# A minibinder at the surface of a cupin domain

The target, a cupin domain from Enterobacteriaceae: MGGATVTFEPGARTAWHTIRWVRRLIVTQGRGWLQEWGKEAQALNQGDIAWIPPGVKHWHGASSDTAMVHIAIAEAENGSRSPGWKK

The starting design, an 83-residue minibinder: DNGNAFEDILDKVLELQMTNPGKSIYELAPLVEKILKEIKKKNKGVDLTAVAEIIIEDGIPKIRINITVDGNKRTITIPAPAQ

Co-folded model of the target and the binder:
């Protein structure tokens, strides 16, 4: 399992992107947004947990008026093999 | 390939931890530098800076990556591994 704390300054956001491992985002400070391709943007508030499946195009980032801090956690699929999605 | 260098860094840093269990911050640091070098090479036309440093917080070493993409700042902080 991999983990990091991530900080976005106000207005900072990723571009549309995919990931190879399922990722959890745990918002610890501030506010932000997450949007999966083809869906409406969802607000991220302090204490929220979001799940991002591998292979799904998405972006996330801080709101325009606050920074956002979140923990990012990625998990291996029991360390066995590809494909990396079995839930 | 929508030029999301920050997300690529984060994804590879998380993968690095999953594939290198038991590595200390000092052992991970050169691997993080390799990731940053590789991603900078891939990101043509992007105004990207990414600088890793070892920081000490409350006596605990961590890796902090200071990232700017098109003038917007972000950080990634890699915690010390569990003892």
């Amino acid at each position: 399992m991999g983990g990091a704390t991530v900080t976005f300054e106000p207005g900072a956001r990723t571009a549309w992107h995919t990931i190879r491992w399922v990722r959890r985002l745990i918002v610890t400070q501030g506010r932000g947004w997450l949007q999966e391709w083809g869906k409406e943007a969802q607000a991220l508030n302090q204490g929220d947990i979001a799940w991002i499946p591998p292979g799904v195009k998405h972006w996330h980032g801080a709101s325009s008026d606050t920074a956002m801090v979140h923990i990012a956690i990625a998990e291996a699929e029991n360390g066995s093999r590809s494909p990396g999605w079995k839930k | 390939d929508n030029g999301n260098a920050f997300e690529d860094i984060l994804d590879k840093v998380l993968e690095l931890q999953m594939t290198n269990p038991g590595k200390s911050i000092y052992e991970l640091a050169p691997l993080v530098e390799k990731i940053l070098k590789e991603i900078k090479k891939k990101n043509k036309g992007v105004d990207l800076t990414a600088v890793a440093e070892i920081i000490i917080e409350d006596g605990i070493p961590k890796i902090r990556i200071n990232i700017t993409v098109d003038g917007n700042k972000r950080t990634i902080t890699i915690p010390a591994p569990a003892q």

The site combined target strands with neighboring loops. The binder's first helix laid hydrophobic side chains against target residues including Val6, Phe8 and Trp21, and offered acidic ones to the target's Arg20 and Arg23. Its third strand formed backbone hydrogen bonds with target Thr5, Thr7 and Glu9. All structures and binding effects described here, however plausible, were computed rather than measured.

## Trial 1: R74Y

R74Y was predicted to strengthen binding and was carried forward. Like the arginine before it, this third-strand tyrosine lay against target Phe8 and Ala12 and hydrogen-bonded to the backbone of target Arg13. Binder Thr75 lost a hydrogen bond to target Thr7, so the contacts did not explain the gain.

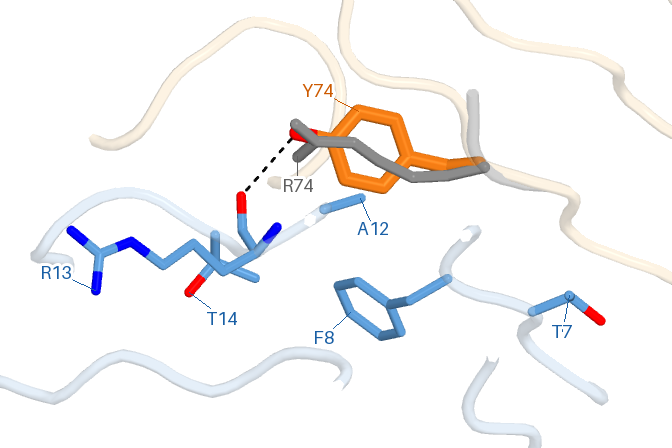
R74Y near target Phe8, Ala12 and Arg13, with the old side chain gray, the new one orange and target residues blue. The close-ups each come from a single predicted structure, whose polar contacts are dashed; the text follows the consensus of the predictions, so the two can differ.

## Trial 2: A82N

A82N left predicted binding about level with the best design so far and was dropped. Neither alanine nor asparagine at this loop position maintained contact with the target.

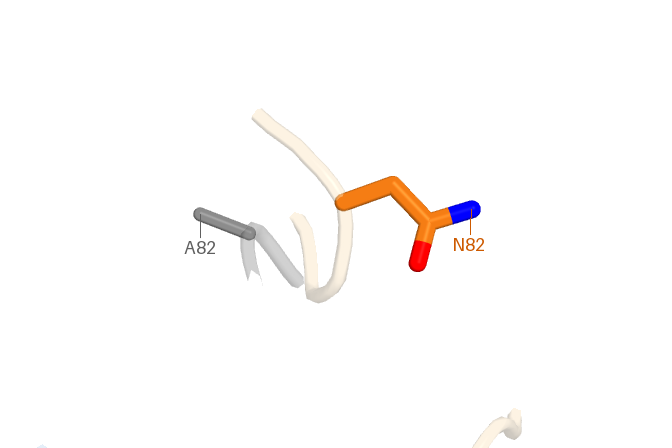
A82N, with no target residue close enough to draw.

## Trial 3: N4D/K12R

N4D/K12R was computed to be favorable, and both edits were kept. In the binder's opening loop, Asn4 had only grazed target Ala15, whereas Asp4 settled against target Thr14, Ala15 and His17 and hydrogen-bonded to the Ala15 backbone. Binder Asn2 also gained a backbone hydrogen bond with target Thr18. On the helix, Lys12 had held a positive charge near target Arg20, which Arg12 merely brushed. Closer loop contact was a plausible cause, but neither edit was tested alone.

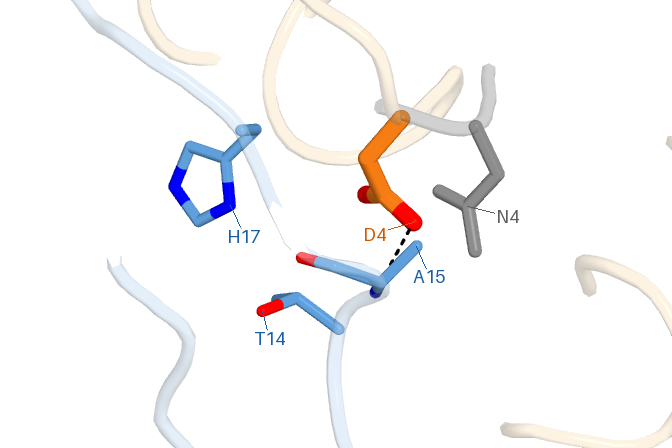
N4D beside target Thr14, Ala15 and His17.

## Trial 4: V51R

Predicted binding was essentially unchanged by V51R, which was set aside. This first-strand position engaged the target with neither valine nor the longer, charged arginine.

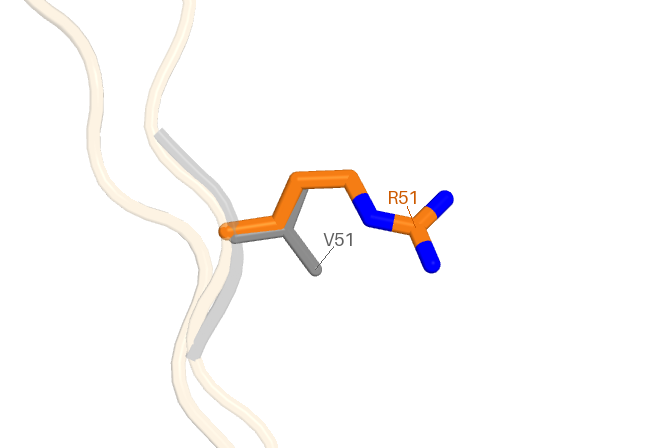
V51R, with no target residue within drawing range.

## Trial 5: Y74F

Y74F was computed to be neutral, and tyrosine stayed. Lacking the hydroxyl, binder Phe74 lost the hydrogen bond to the backbone of target Arg13, yet rested against that residue and target Phe8. The bond therefore appeared dispensable.

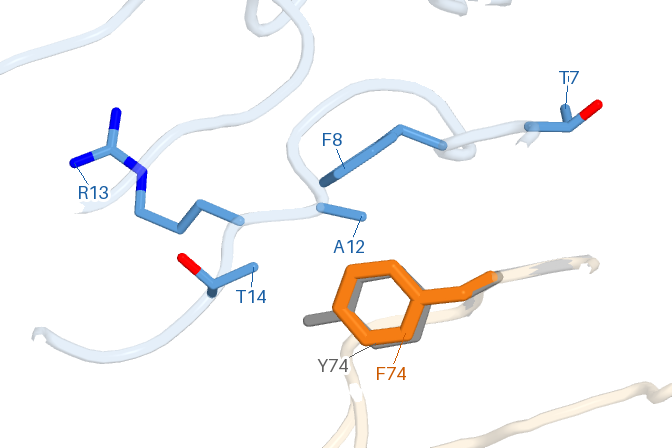
Y74F among target Phe8, Ala12 and Arg13.

## Trial 6: K73R

K73R brought no clear predicted change and was not kept. Both third-strand residues touched target Glu9 and shared a backbone hydrogen bond with it, an interaction that requires no particular side chain.

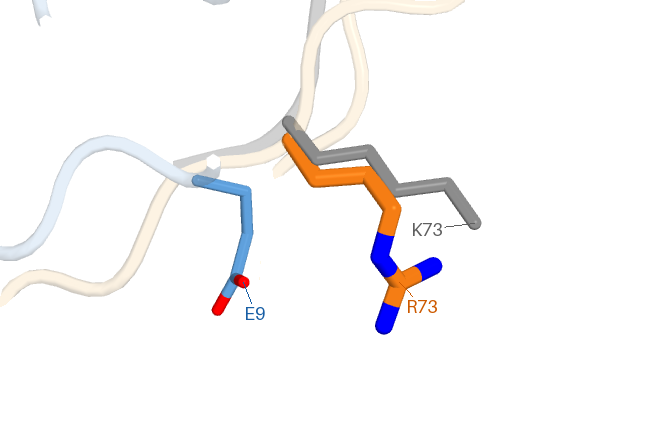
K73R next to target Glu9.

## Trial 7: N2H/L10K

N2H/L10K produced a large predicted loss and was discarded. On the helix, Leu10 had rested against target Val6 and Arg23. Lys10 hydrogen-bonded to target His60 but brought its positive charge close to that of Arg23. In the binder's loop, His2 lost the hydrogen bonds that Asn2 had made to target Thr18. Repulsion, lost hydrophobic contact and a loosened loop could all have contributed.

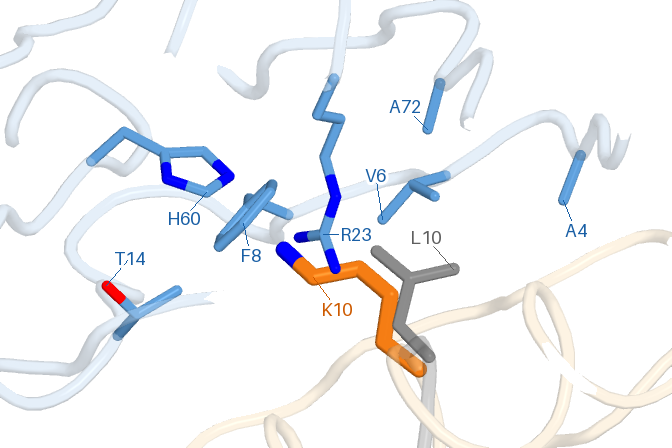
L10K with target Val6, Arg23 and His60.

## Trial 8: D11L/L14V

D11L/L14V was expected neither to help nor to hurt, and was not adopted. On the helix, Leu11 still met target Ile19 but gave up the aspartate's salt bridges to target Arg20 and Arg23. The shorter Val14 retained target Gly2 and Gly3 without reaching Arg23 or Ala74. New contacts, including binder Ile78 with target Ala4 and binder Ala80 with target Gly3, may have compensated.

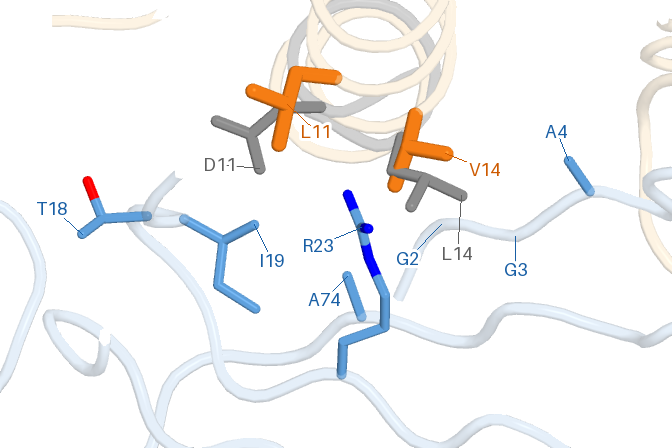
D11L/L14V near target Gly2, Gly3, Ile19, Arg23 and Ala74.

## Trial 9: D11Q/Y74D

D11Q/Y74D gave a far poorer predicted binder and was rejected. Binder Gln11 preserved contact with target Ile19 and Arg20 but could not form salt bridges. Binder Asp74 still touched target Phe8, while losing Ala12 and the hydrogen bond to Arg13. Because loss of the same salt bridges had been tolerated in trial 8, a carboxylate beside the nonpolar Phe8 was a reasonable suspect, although the paired edits left this unproven.

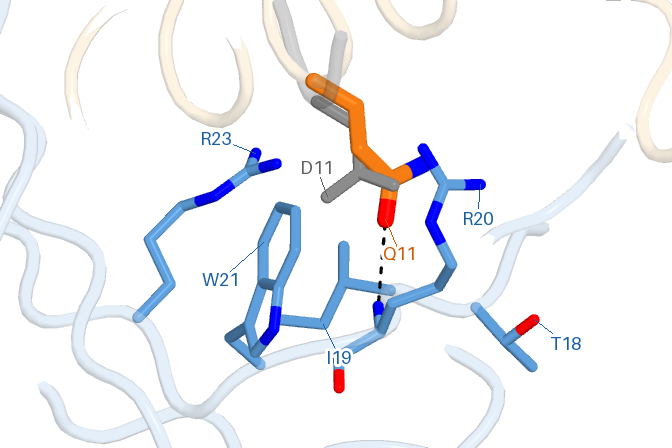
D11Q beside target Ile19, Arg20 and Arg23.

## Trial 10: Y74R

The reversal Y74R was predicted to bind about as well as the best design so far, which kept its tyrosine. Arg74 made the same contacts with target Phe8, Ala12 and Arg13, and its strand neighbors regained hydrogen bonds to target Thr7 and Glu9. Tyrosine's advantage in trial 1 may thus have depended on the surrounding sequence, or reflected variability in the predictions.

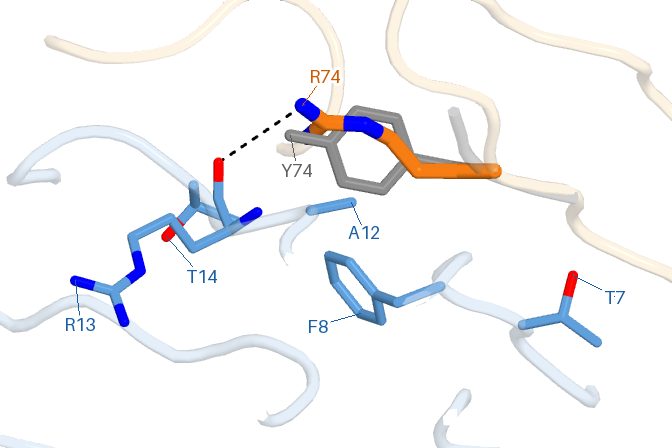
Y74R among target Thr7, Phe8, Ala12 and Arg13.

## Trial 11: L10Y

L10Y was predicted to weaken binding, so leucine remained. Binder Tyr10 kept target Val6 and Arg23, reached Ala72 and hydrogen-bonded to His60. However, the opening loop lost contacts with target His17 and Thr18. The bulkier ring may have shifted the binder at a cost that its added contacts did not repay.

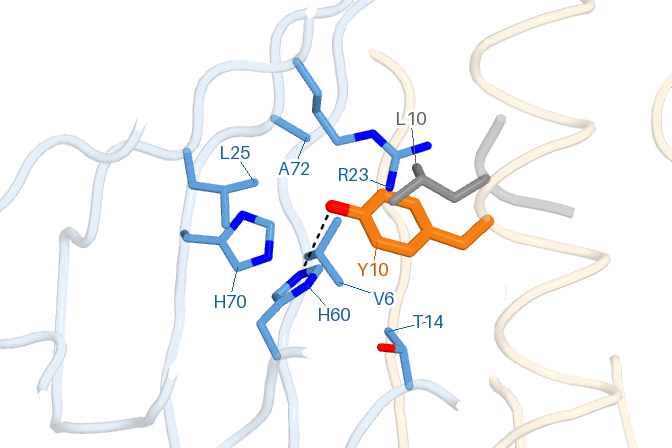
L10Y with target Val6, Arg23, His60 and Ala72.

## Trial 12: D70E

D70E had no appreciable computed effect and was dropped. Lengthening this acidic loop residue preserved its charge and left it, as before, without a lasting partner on the target.

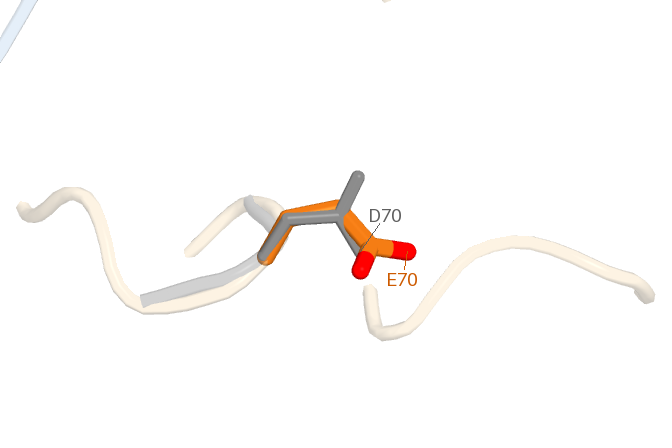
D70E, with no target residue near enough to show.

## Trial 13: D11W

D11W was computed to be unfavorable and was not retained. Binder Trp11 lay against target Arg20 and Trp21, but the salt bridges to Arg20 and Arg23 disappeared, along with some opening-loop contacts. Leucine had been tolerated here alongside L14V despite similar losses, so the indole's bulk may have mattered more than the missing charge.

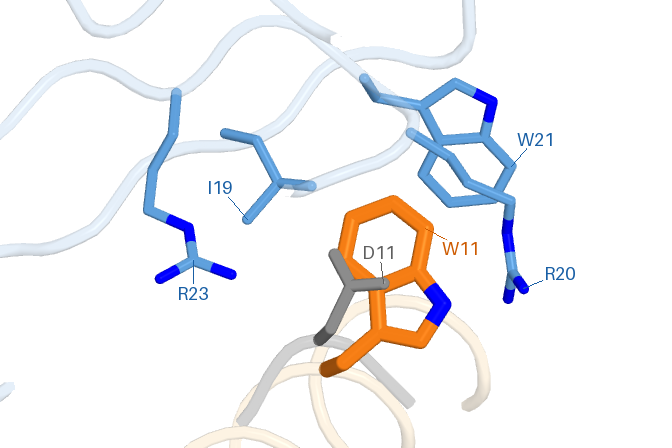
D11W near target Ile19, Arg20, Trp21 and Arg23.

## Trial 14: G3V/Q17M

With G3V/Q17M, predicted binding stayed about the same, and neither edit was kept. Binder Val3 lost the glycine's glancing contact with target Ala15, Trp16 and His17. On the helix, Met17 lay over target Gly2 and Gly3 without the glutamine's hydrogen bond to the latter's backbone. Binder Ala80 gained a backbone bond to that same glycine, perhaps offsetting the loss.

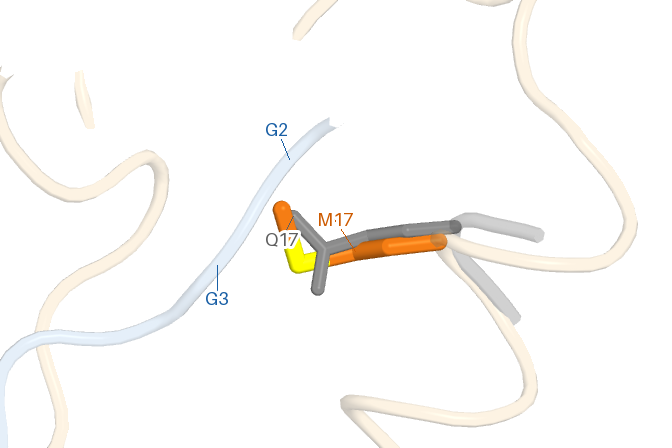
Q17M beside target Gly2 and Gly3.

## Trial 15: F6I/M18Q

F6I/M18Q was expected to hurt binding and was discarded. Binder Phe6 had covered target Val6, Phe8 and Thr14, whereas Ile6 held none of them consistently. Farther along the helix, Met18 had touched target Met1, Trp21, Ala74 and Glu75, while the polar Gln18 met Ala76 and hydrogen-bonded to the Ala74 backbone. Reduced hydrophobic contact probably explained the result, though each edit's share was unknown.

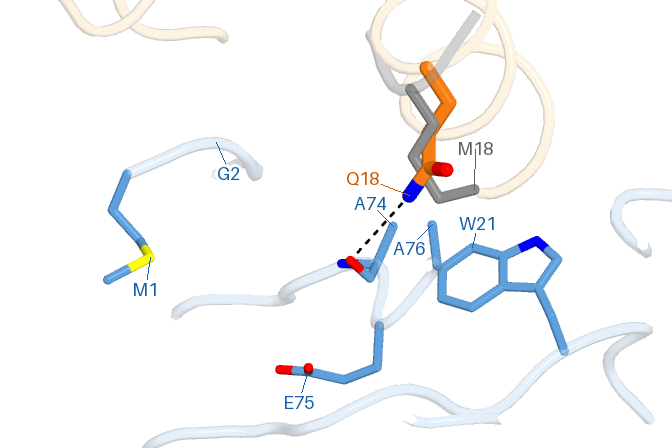
M18Q among target Met1, Trp21, Ala74 and Ala76.

## Trial 16: A52P

A52P yielded a predicted gain and was carried forward. Neither residue at this first-strand position made sustained contact with the target. Elsewhere, binder Met18 reached target Ala76, binder Ile78 met target Ala4, and binder Thr75 regained its hydrogen bond to target Thr7, while binder Asp11 left target Ile19. Proline restricts the backbone and may have adjusted the fold, but any such effect was indirect.

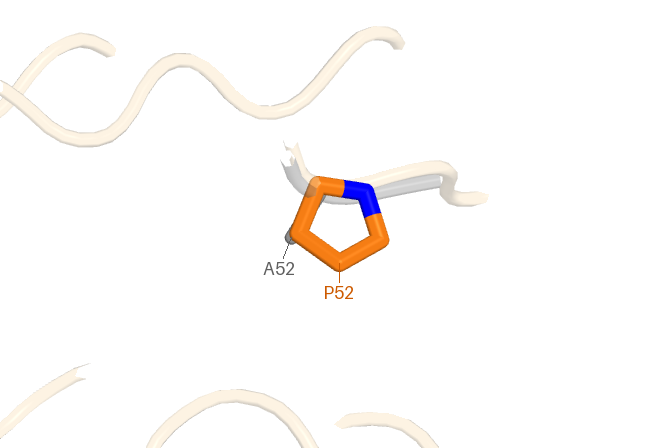
A52P, with no target residue close enough to appear.

## Trial 17: G3N

G3N made little predicted difference against the best design so far, now carrying Pro52, and was set aside. Asn3 lost the glycine's faint target contacts, and binder Asn2 lost its hydrogen bonds to target Thr18. A new hydrogen bond from binder Glu7 to target His17 may have balanced this.

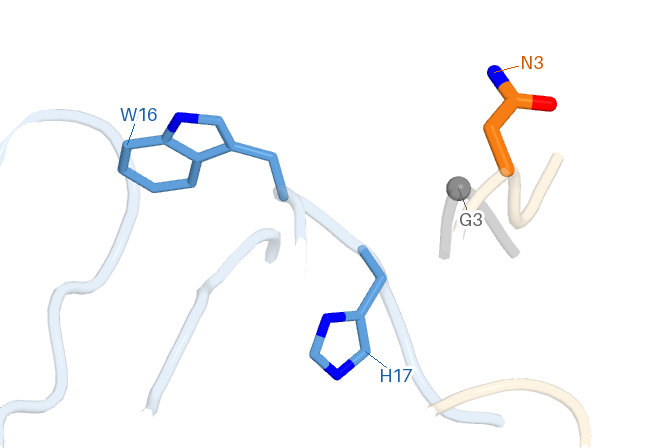
G3N near target Trp16 and His17.

## Trial 18: Y74W

Y74W made a poorer predicted binder and was rejected. Trp74 touched target Phe8, Ala12 and Arg13 without the tyrosine's hydrogen bond. The contacts gained in trial 16 vanished, although binder Glu15 acquired a salt bridge to target Arg81. Phenylalanine had lacked the same hydrogen bond without penalty, so the larger ring was the likelier cause.

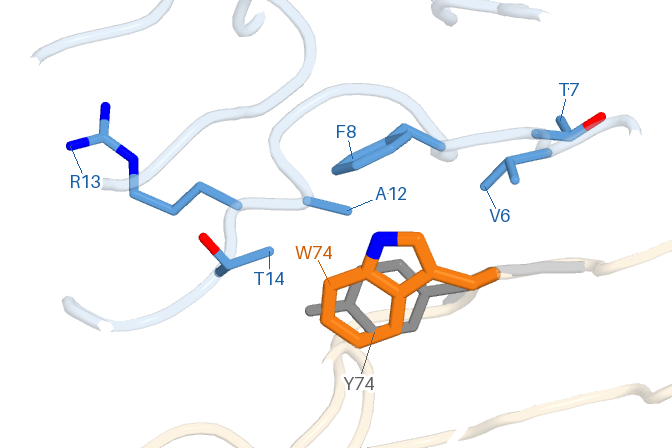
Y74W with target Thr7, Phe8, Ala12 and Arg13.

## The resulting design and what the predictions favored

The best design overall combined N4D/K12R/A52P/R74Y and was a far better predicted binder than the start, with a confidently modelled interface.

Its sequence: DNGDAFEDILDRVLELQMTNPGKSIYELAPLVEKILKEIKKKNKGVDLTAVPEIIIEDGIPKIRINITVDGNKYTITIPAPAQ

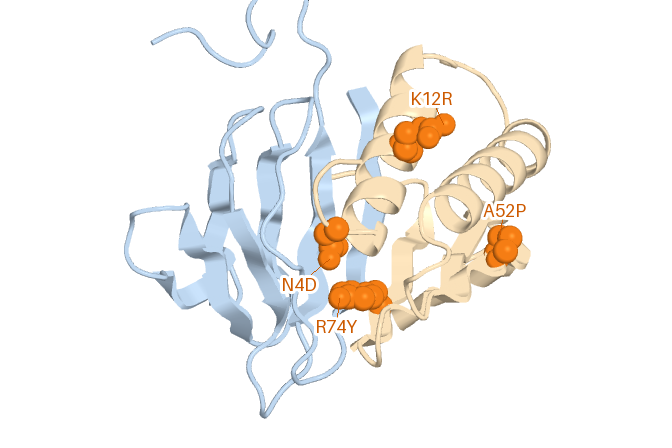
The whole final complex, with the target pale blue, the binder pale orange and side chains that differ from the start as orange spheres.

The predictions favored a helix with a hydrophobic face of Phe6, Leu10, Leu14 and Met18, spanning the target from Phe8 and Val6 to Trp21 and Ala74. Beside that face, binder Glu7, Asp11 and Glu15 paired with target Arg20 and Arg23, although the charge at position 11 was not indispensable.

Binder Lys73, Thr75 and Thr77 held the target through backbone hydrogen bonds. Binder position 74, against target Phe8, suited tyrosine and also accepted phenylalanine or, in a later design, arginine. Asp4 in the opening loop was favored together with Arg12, as was Pro52 outside the interface.

The predictions disfavored added bulk in the form of tyrosine at binder position 10 or tryptophan at 11 or 74. Less certainly, since the evidence came from paired edits, they argued against a positive charge beside target Arg23, a carboxylate against target Phe8, and smaller or more polar replacements for binder Phe6 and Met18. Side chains of fitting size and polarity were favored over those that merely added contacts.